Q: The target is the probable GTP-binding protein EngB from Sinorhizobium fredii.

Target sequence: MAETTTKDDKPLFGRPWIFIRGVPSMKFLPPEGPAEIAFAGRSNVGKSSLINALVGHKGLARTSNTPGRTQELNYFVPDGYSGEADDLPPMALVDMPGYGYAQAPKEQVDAWTKLVFDYLRGRSTLKRVYVLIDARHGIKKNDEEVLALLDKAAVSYQIVLTKTDKIKAAGVPRLIAETLDKIKKRPAAYPEVLSTSSEKGAGIEDLRITIEQAVAR

Starting minibinder: MKKEDLNRNLSFEEVLDQVTDLMVALEELYYEADEKDKKEIQEYYFEFANLMEAGKDPKAYKYMLELRKEVFEYVERFK

A model of the two together, with the target as the first chain:
Amino acid sequence: MAETTTKDDKPLFGRPWIFIRGVPSMKFLPPEGPAEIAFAGRSNVGKSSLINALVGHKGLARTSNTPGRTQELNYFVPDGYSGEADDLPPMALVDMPGYGYAQAPKEQVDAWTKLVFDYLRGRSTLKRVYVLIDARHGIKKNDEEVLALLDKAAVSYQIVLTKTDKIKAAGVPRLIAETLDKIKKRPAAYPEVLSTSSEKGAGIEDLRITIEQAVAR
Amino acid sequence: MKKEDLNRNLSFEEVLDQVTDLMVALEELYYEADEKDKKEIQEYYFEFANLMEAGKDPKAYKYMLELRKEVFEYVERFK
């Protein structure tokens, strides 16, 4: 069973976080701690900005959209933990490689799919994937392919709308309702949709709460 | 996105938003395209991804400004 206690009993958020490693394949995964959550999203959805807002640390997460680069899972833990077997963190955040490469050469798409699906099926401490969707676009076909992969892996996920400051405020409730309708029959979808804006800080505390709930069980 | 939106005086962030809109449009076209069009769409998509990675490099940014206009016209031909 996963360990759920922290060594200093302090809140998960509001403390410094650090990057500990990039994971290009399952062989390089850090030892399993009590819990982890992951972030998925298309390139330029605002994933790095959201992670940085979540942990209160400008510039911690930086992502690259360069096609042909090695696809990696990027692991972050609270400062004060190494992530080695003798110093397991109470929780990890995993930044998954950005998707949107369905148009890329087949071998790159296959490599992304293999890394991500192996991770989703093989990582027992993964509690939830937060799937970031740009509010200006909503769920598109590339997103649906990723949701299908999550459903197939039977991994709980929750939709997080990003960049909601870029649409009219009156449109946000309508987008949430439309998004809920699109996921209502998906077996692994958590039945609530969050709306966020990293620029305004909107929805970040709600995201922290749902993460804390997911890792606490 | 409309053609007149391309010609406004834009910040770097606004240009990235436009490029992202065009990349999403290319993705949507890809799913219904024949093999020749799929190849063209992939080439545009890949070029945008490379240019976004170059960030604020002035040469890459200048090319990004021009490419987004070309891709807008390309996408419009399918409507």

A: Every structure and every verdict on binding here is a prediction, not a measurement.

Q: The first round is T20→D/E53→D. What do these binder residues touch, and what happens?

A: T20, on helix 2, hydrogen-bonds to target N44. E53, on helix 3, hydrogen-bonds along the target's S64–T66 loop and forms a salt bridge with R69. The pair is favored by the calculation and becomes the incumbent. D20 forms salt bridges with target R42 and R136, while the shorter D53 holds target N65 and T66. Reaching two arginines may outweigh repulsion from the target's nearby D134, though neither substitution is tested alone.

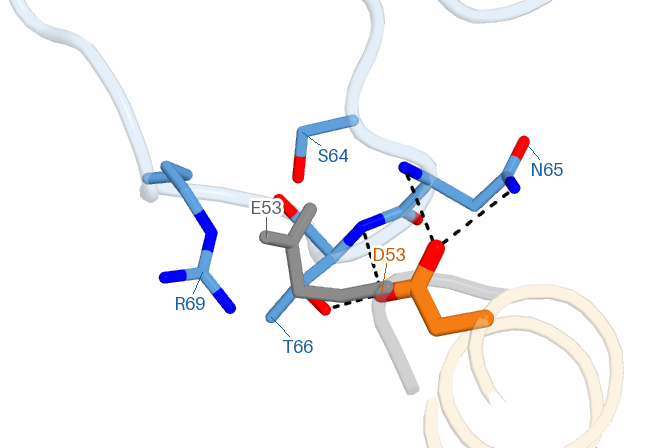
E53→D beside target S64, N65, T66 and R69, with the old side chain gray, the new one orange and target residues blue. Each close-up shows one of several predicted models, with close polar atoms joined by dashes; the discussion ignores those that don't recur across predictions.

Q: What about E28→Q/Y30→F?

A: On helix 2, E28 lies against target K140 and K141 and bonds to the K141 backbone, while Y30 bonds to the backbone of target A102. The calculation strongly disfavors the pair, and no reliable binding mode emerges. Losing an acid beside two lysines could be responsible, as could the change to the ring.

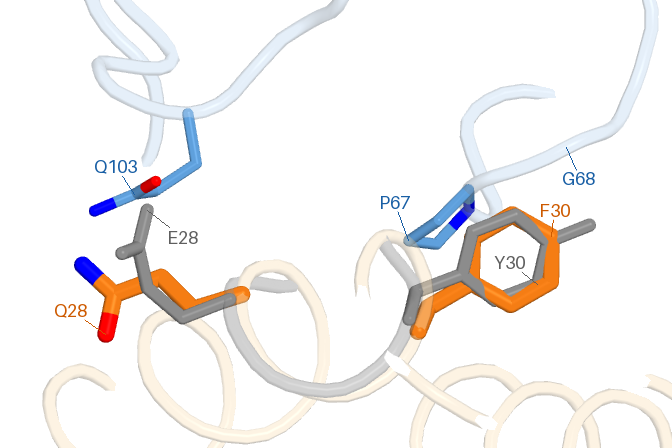
E28→Q/Y30→F with target P67, G68 and Q103, the old binder superimposed on the new pose.

Q: And V24→D/Y31→S?

A: V24, midway along helix 2, nestles against target R42, H137 and K140. Y31 rests on target K141 and hydrogen-bonds to N142 and E145. This variant is heavily disfavored, and its placement is uncertain. Even among basic residues, burying a charge may be costly, and serine offers little of tyrosine's reach or surface.

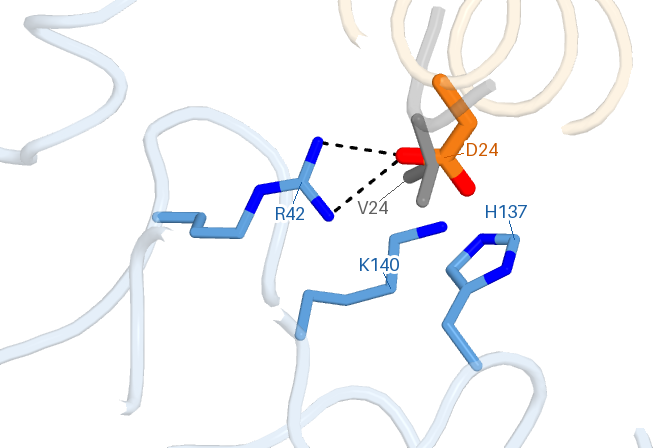
V24→D among target R42, H137 and K140.

Q: How does V24→S/E27→Q fare?

A: V24 sits in that same niche, and E27 forms a salt bridge with target R42 and a hydrogen bond with N142. The calculation disfavors this by a wide margin, leaving no trustworthy contacts to inspect. Plausibly, R42 loses both a nonpolar neighbor and a countercharge.

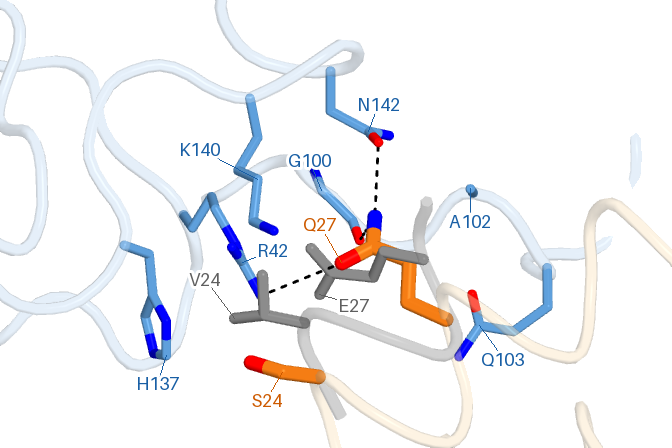
V24→S/E27→Q with target residues including R42, H137, K140 and N142.

Q: What comes of D20→S/A49→Q?

A: D20 bridges target R42 and R136, and A49, on helix 3, touches target P67. The calculation has no real preference, so the incumbent stays. S20 only grazes the target, but Q49 meets target Y101, and the binder's L16 backbone bonds to target N44. These gains may offset the lost salt bridges.

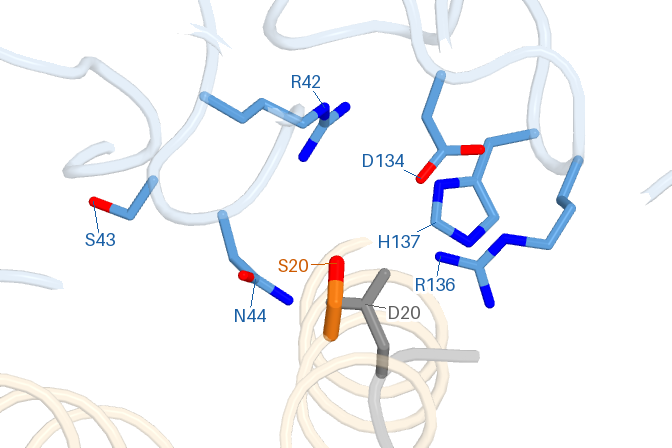
D20→S near target R42, N44, D134 and R136.

Q: What does Y30→Q/F48→L do?

A: Y30 leans on target A102 and bonds to its backbone, while F48, on helix 3, has no lasting target contact. The calculation favors the pair, and both are carried forward. Q30 just brushes target Y101 through Q103, and L48 stays off the interface. Binder D53 gains a salt bridge with target R69, and Y31 now bonds to the backbone of target N142. Smaller side chains may let the helices settle differently. The ring at position 30 appears dispensable, which casts some suspicion on E28→Q in the second round.

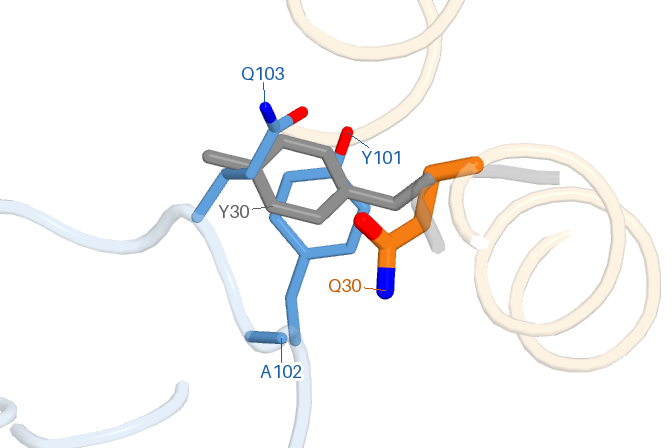
Y30→Q beside target Y101, A102 and Q103.

Q: And F12→Y/E43→K?

A: Neither F12, on helix 2, nor E43, on helix 3, consistently reaches the target. The result is about level, and the incumbent stands. The replacements make no stable contact either. Elsewhere, some hydrogen bonds to the target backbone appear while binder E13 loses its salt bridge with target K166, perhaps an even trade.

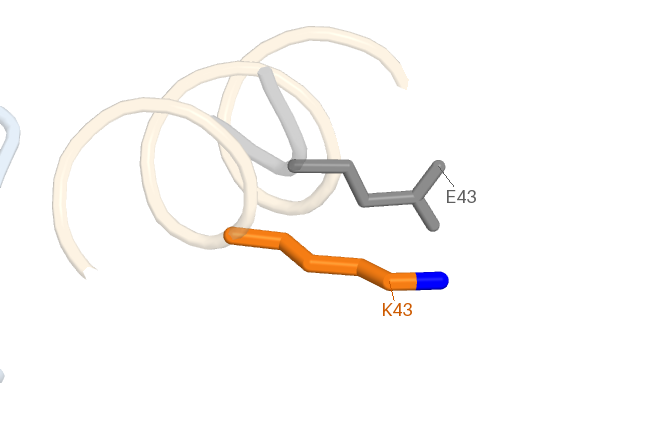
E43→K, with no target residue near enough to draw.

Q: What happens with E28→D/Y45→L?

A: E28 contacts target K140 and K141, and Y45, on helix 3, rests on target P67. This is disfavored by the calculation. D28 pairs with K140 but lets go of K141, and L45 meets target A102. The binder shifts, and D20 loses its bridge to target R42. The shorter side chains may be unable to hold the earlier alignment.

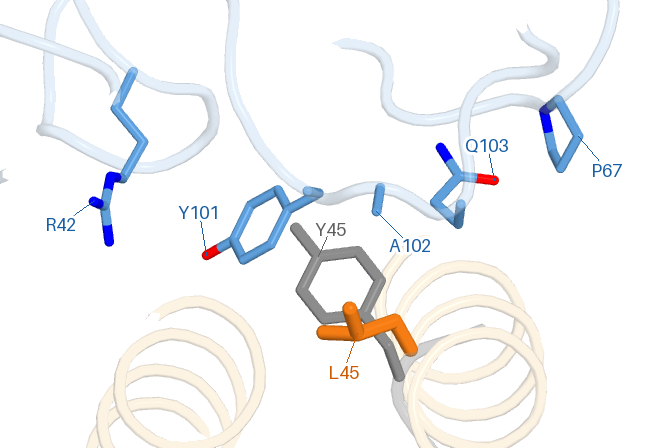
Y45→L with target residues including P67, Y101 and A102.

Q: How about D21→Y/E32→R?

A: On helix 2, D21 hydrogen-bonds to target H137 and E32 pairs with target K141. The calculation disfavors the change. Y21 hardly reaches H137, and R32 finds no stable partner. Removing two acids and adding a base probably suits this positive surface poorly.

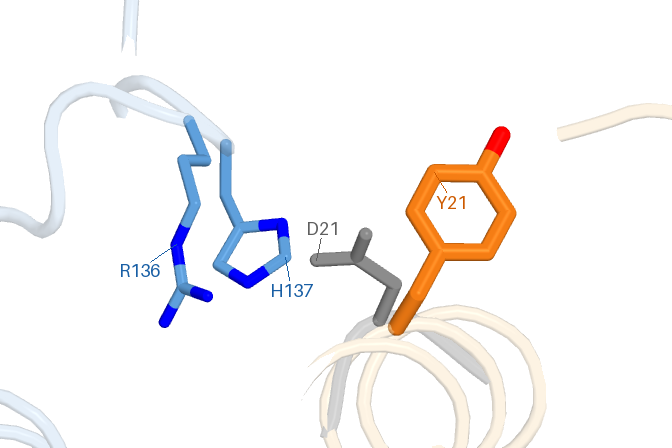
D21→Y beside target R136 and H137.

Q: And E27→D/K38→N?

A: E27 engages target R42 and N142, whereas K38, on helix 3, has no regular partner. The variant is disfavored. D27 keeps the salt bridge and hydrogen bond but no longer lies against R42. That arginine also loses binder D20's bridge and V24's packing. Glutamate's extra length may help organize this cluster, although K38→N could contribute.

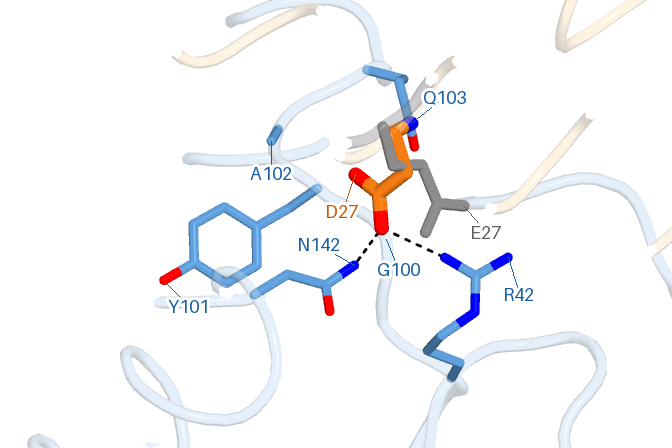
E27→D with target residues including R42, Q103 and N142.

Q: What is the verdict on D17→Y/I41→K?

A: D17, on helix 2, forms salt bridges with target R136 and K166, and I41, on helix 3, lacks a persistent contact. The pair is neither favored nor disfavored, so it is not kept. Y17 lies against the same two residues, and K41 skims target Q103. Aromatic packing along those long side chains may compensate for the lost charge pairing.

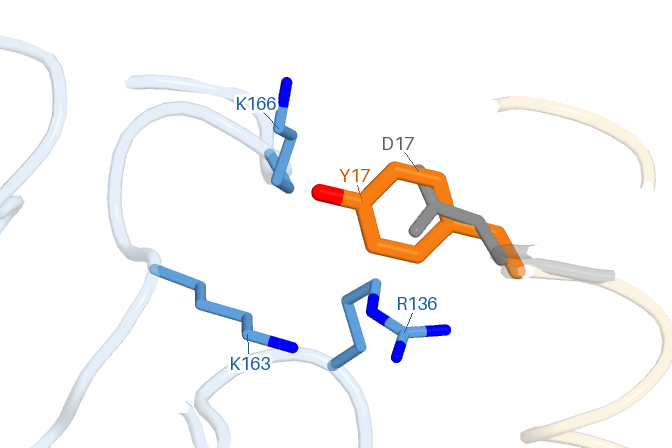
D17→Y near target R136, K163 and K166.

Q: What about D17→Y/V24→S?

A: D17 pairs with target R136 and K166, and V24 fits against target R42, H137 and K140. The calculation strongly disfavors this and gives no dependable pose. Since Y17 is tolerated in the previous round, losing valine is the likelier cause.

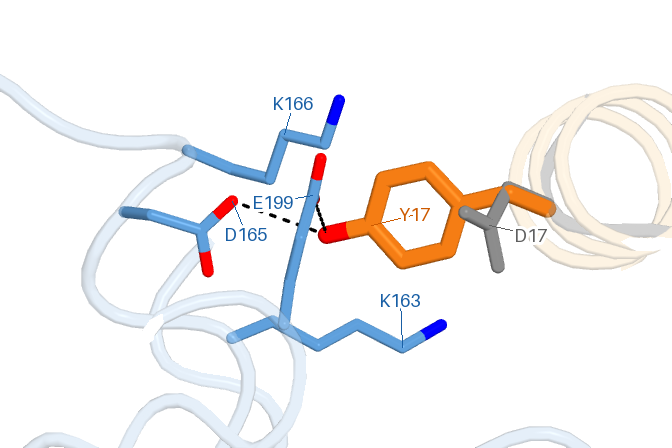
D17→Y with target K163, D165, K166 and E199, the old binder superimposed on the new pose.

Q: And E27→W/K38→S?

A: E27 holds target R42 and N142, while K38 has no firm contact. This is sharply disfavored, with no convincing placement of the binder. Tryptophan removes the charge facing R42 and may be too bulky there.

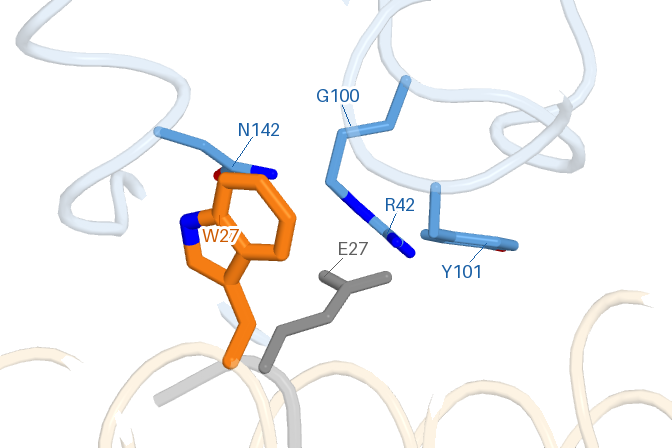
E27→W among target R42, G100, Y101 and N142.

Q: How does K39→E/E43→K turn out?

A: Both lie on helix 3 without sustained target contact. The swap is favored by the calculation and becomes the incumbent. Neither new residue engages the target, so their contacts do not explain the gain. An effect on the helix is conceivable, as they sit about a turn apart.

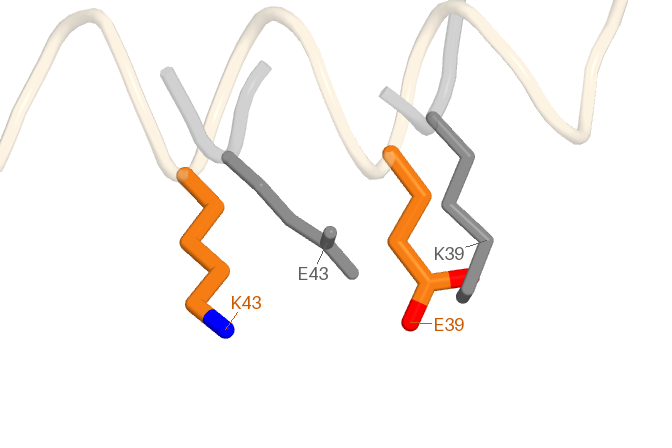
K39→E/E43→K, with no target residue near enough to draw.

Q: Which design is best overall?

A: It carries T20→D/Y30→Q/K39→E/E43→K/F48→L/E53→D. The calculation strongly favors it over the start, and its predicted interface is moderately confident.

Its sequence: MKKEDLNRNLSFEEVLDQVDDLMVALEELQYEADEKDKEEIQKYYFELANLMDAGKDPKAYKYMLELRKEVFEYVERFK

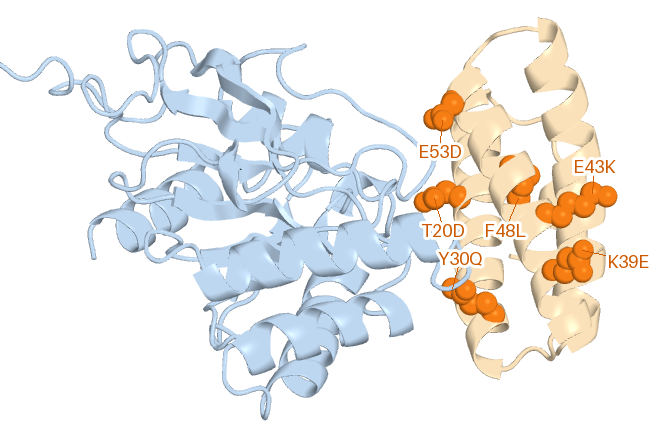
The whole final complex, with the target pale blue, the binder pale orange and the substituted side chains as orange spheres.

Q: What does this target want from a binder?

A: The predictions favor an acidic helix 2 facing the target's basic residues: E27 at R42, E28 and E32 by K141, and D21 at H137. Binder D17 and D20 pair with target R136 but seem replaceable when other contacts compensate. Amid these acids, the predictions favor a compact nonpolar V24, with Y31 reaching target N142 and E145. On helix 3, aromatic Y45 and F46 cover target P67 and Y101, and a short acid at 53 bonds to target N65 and T66.

Because substitutions come in pairs, individual blame is an inference. Still, the predictions argue against making position 24 polar, shortening or neutralizing E27 or E28, shrinking Y31 or Y45, and giving up the acids at 21 and 32 together.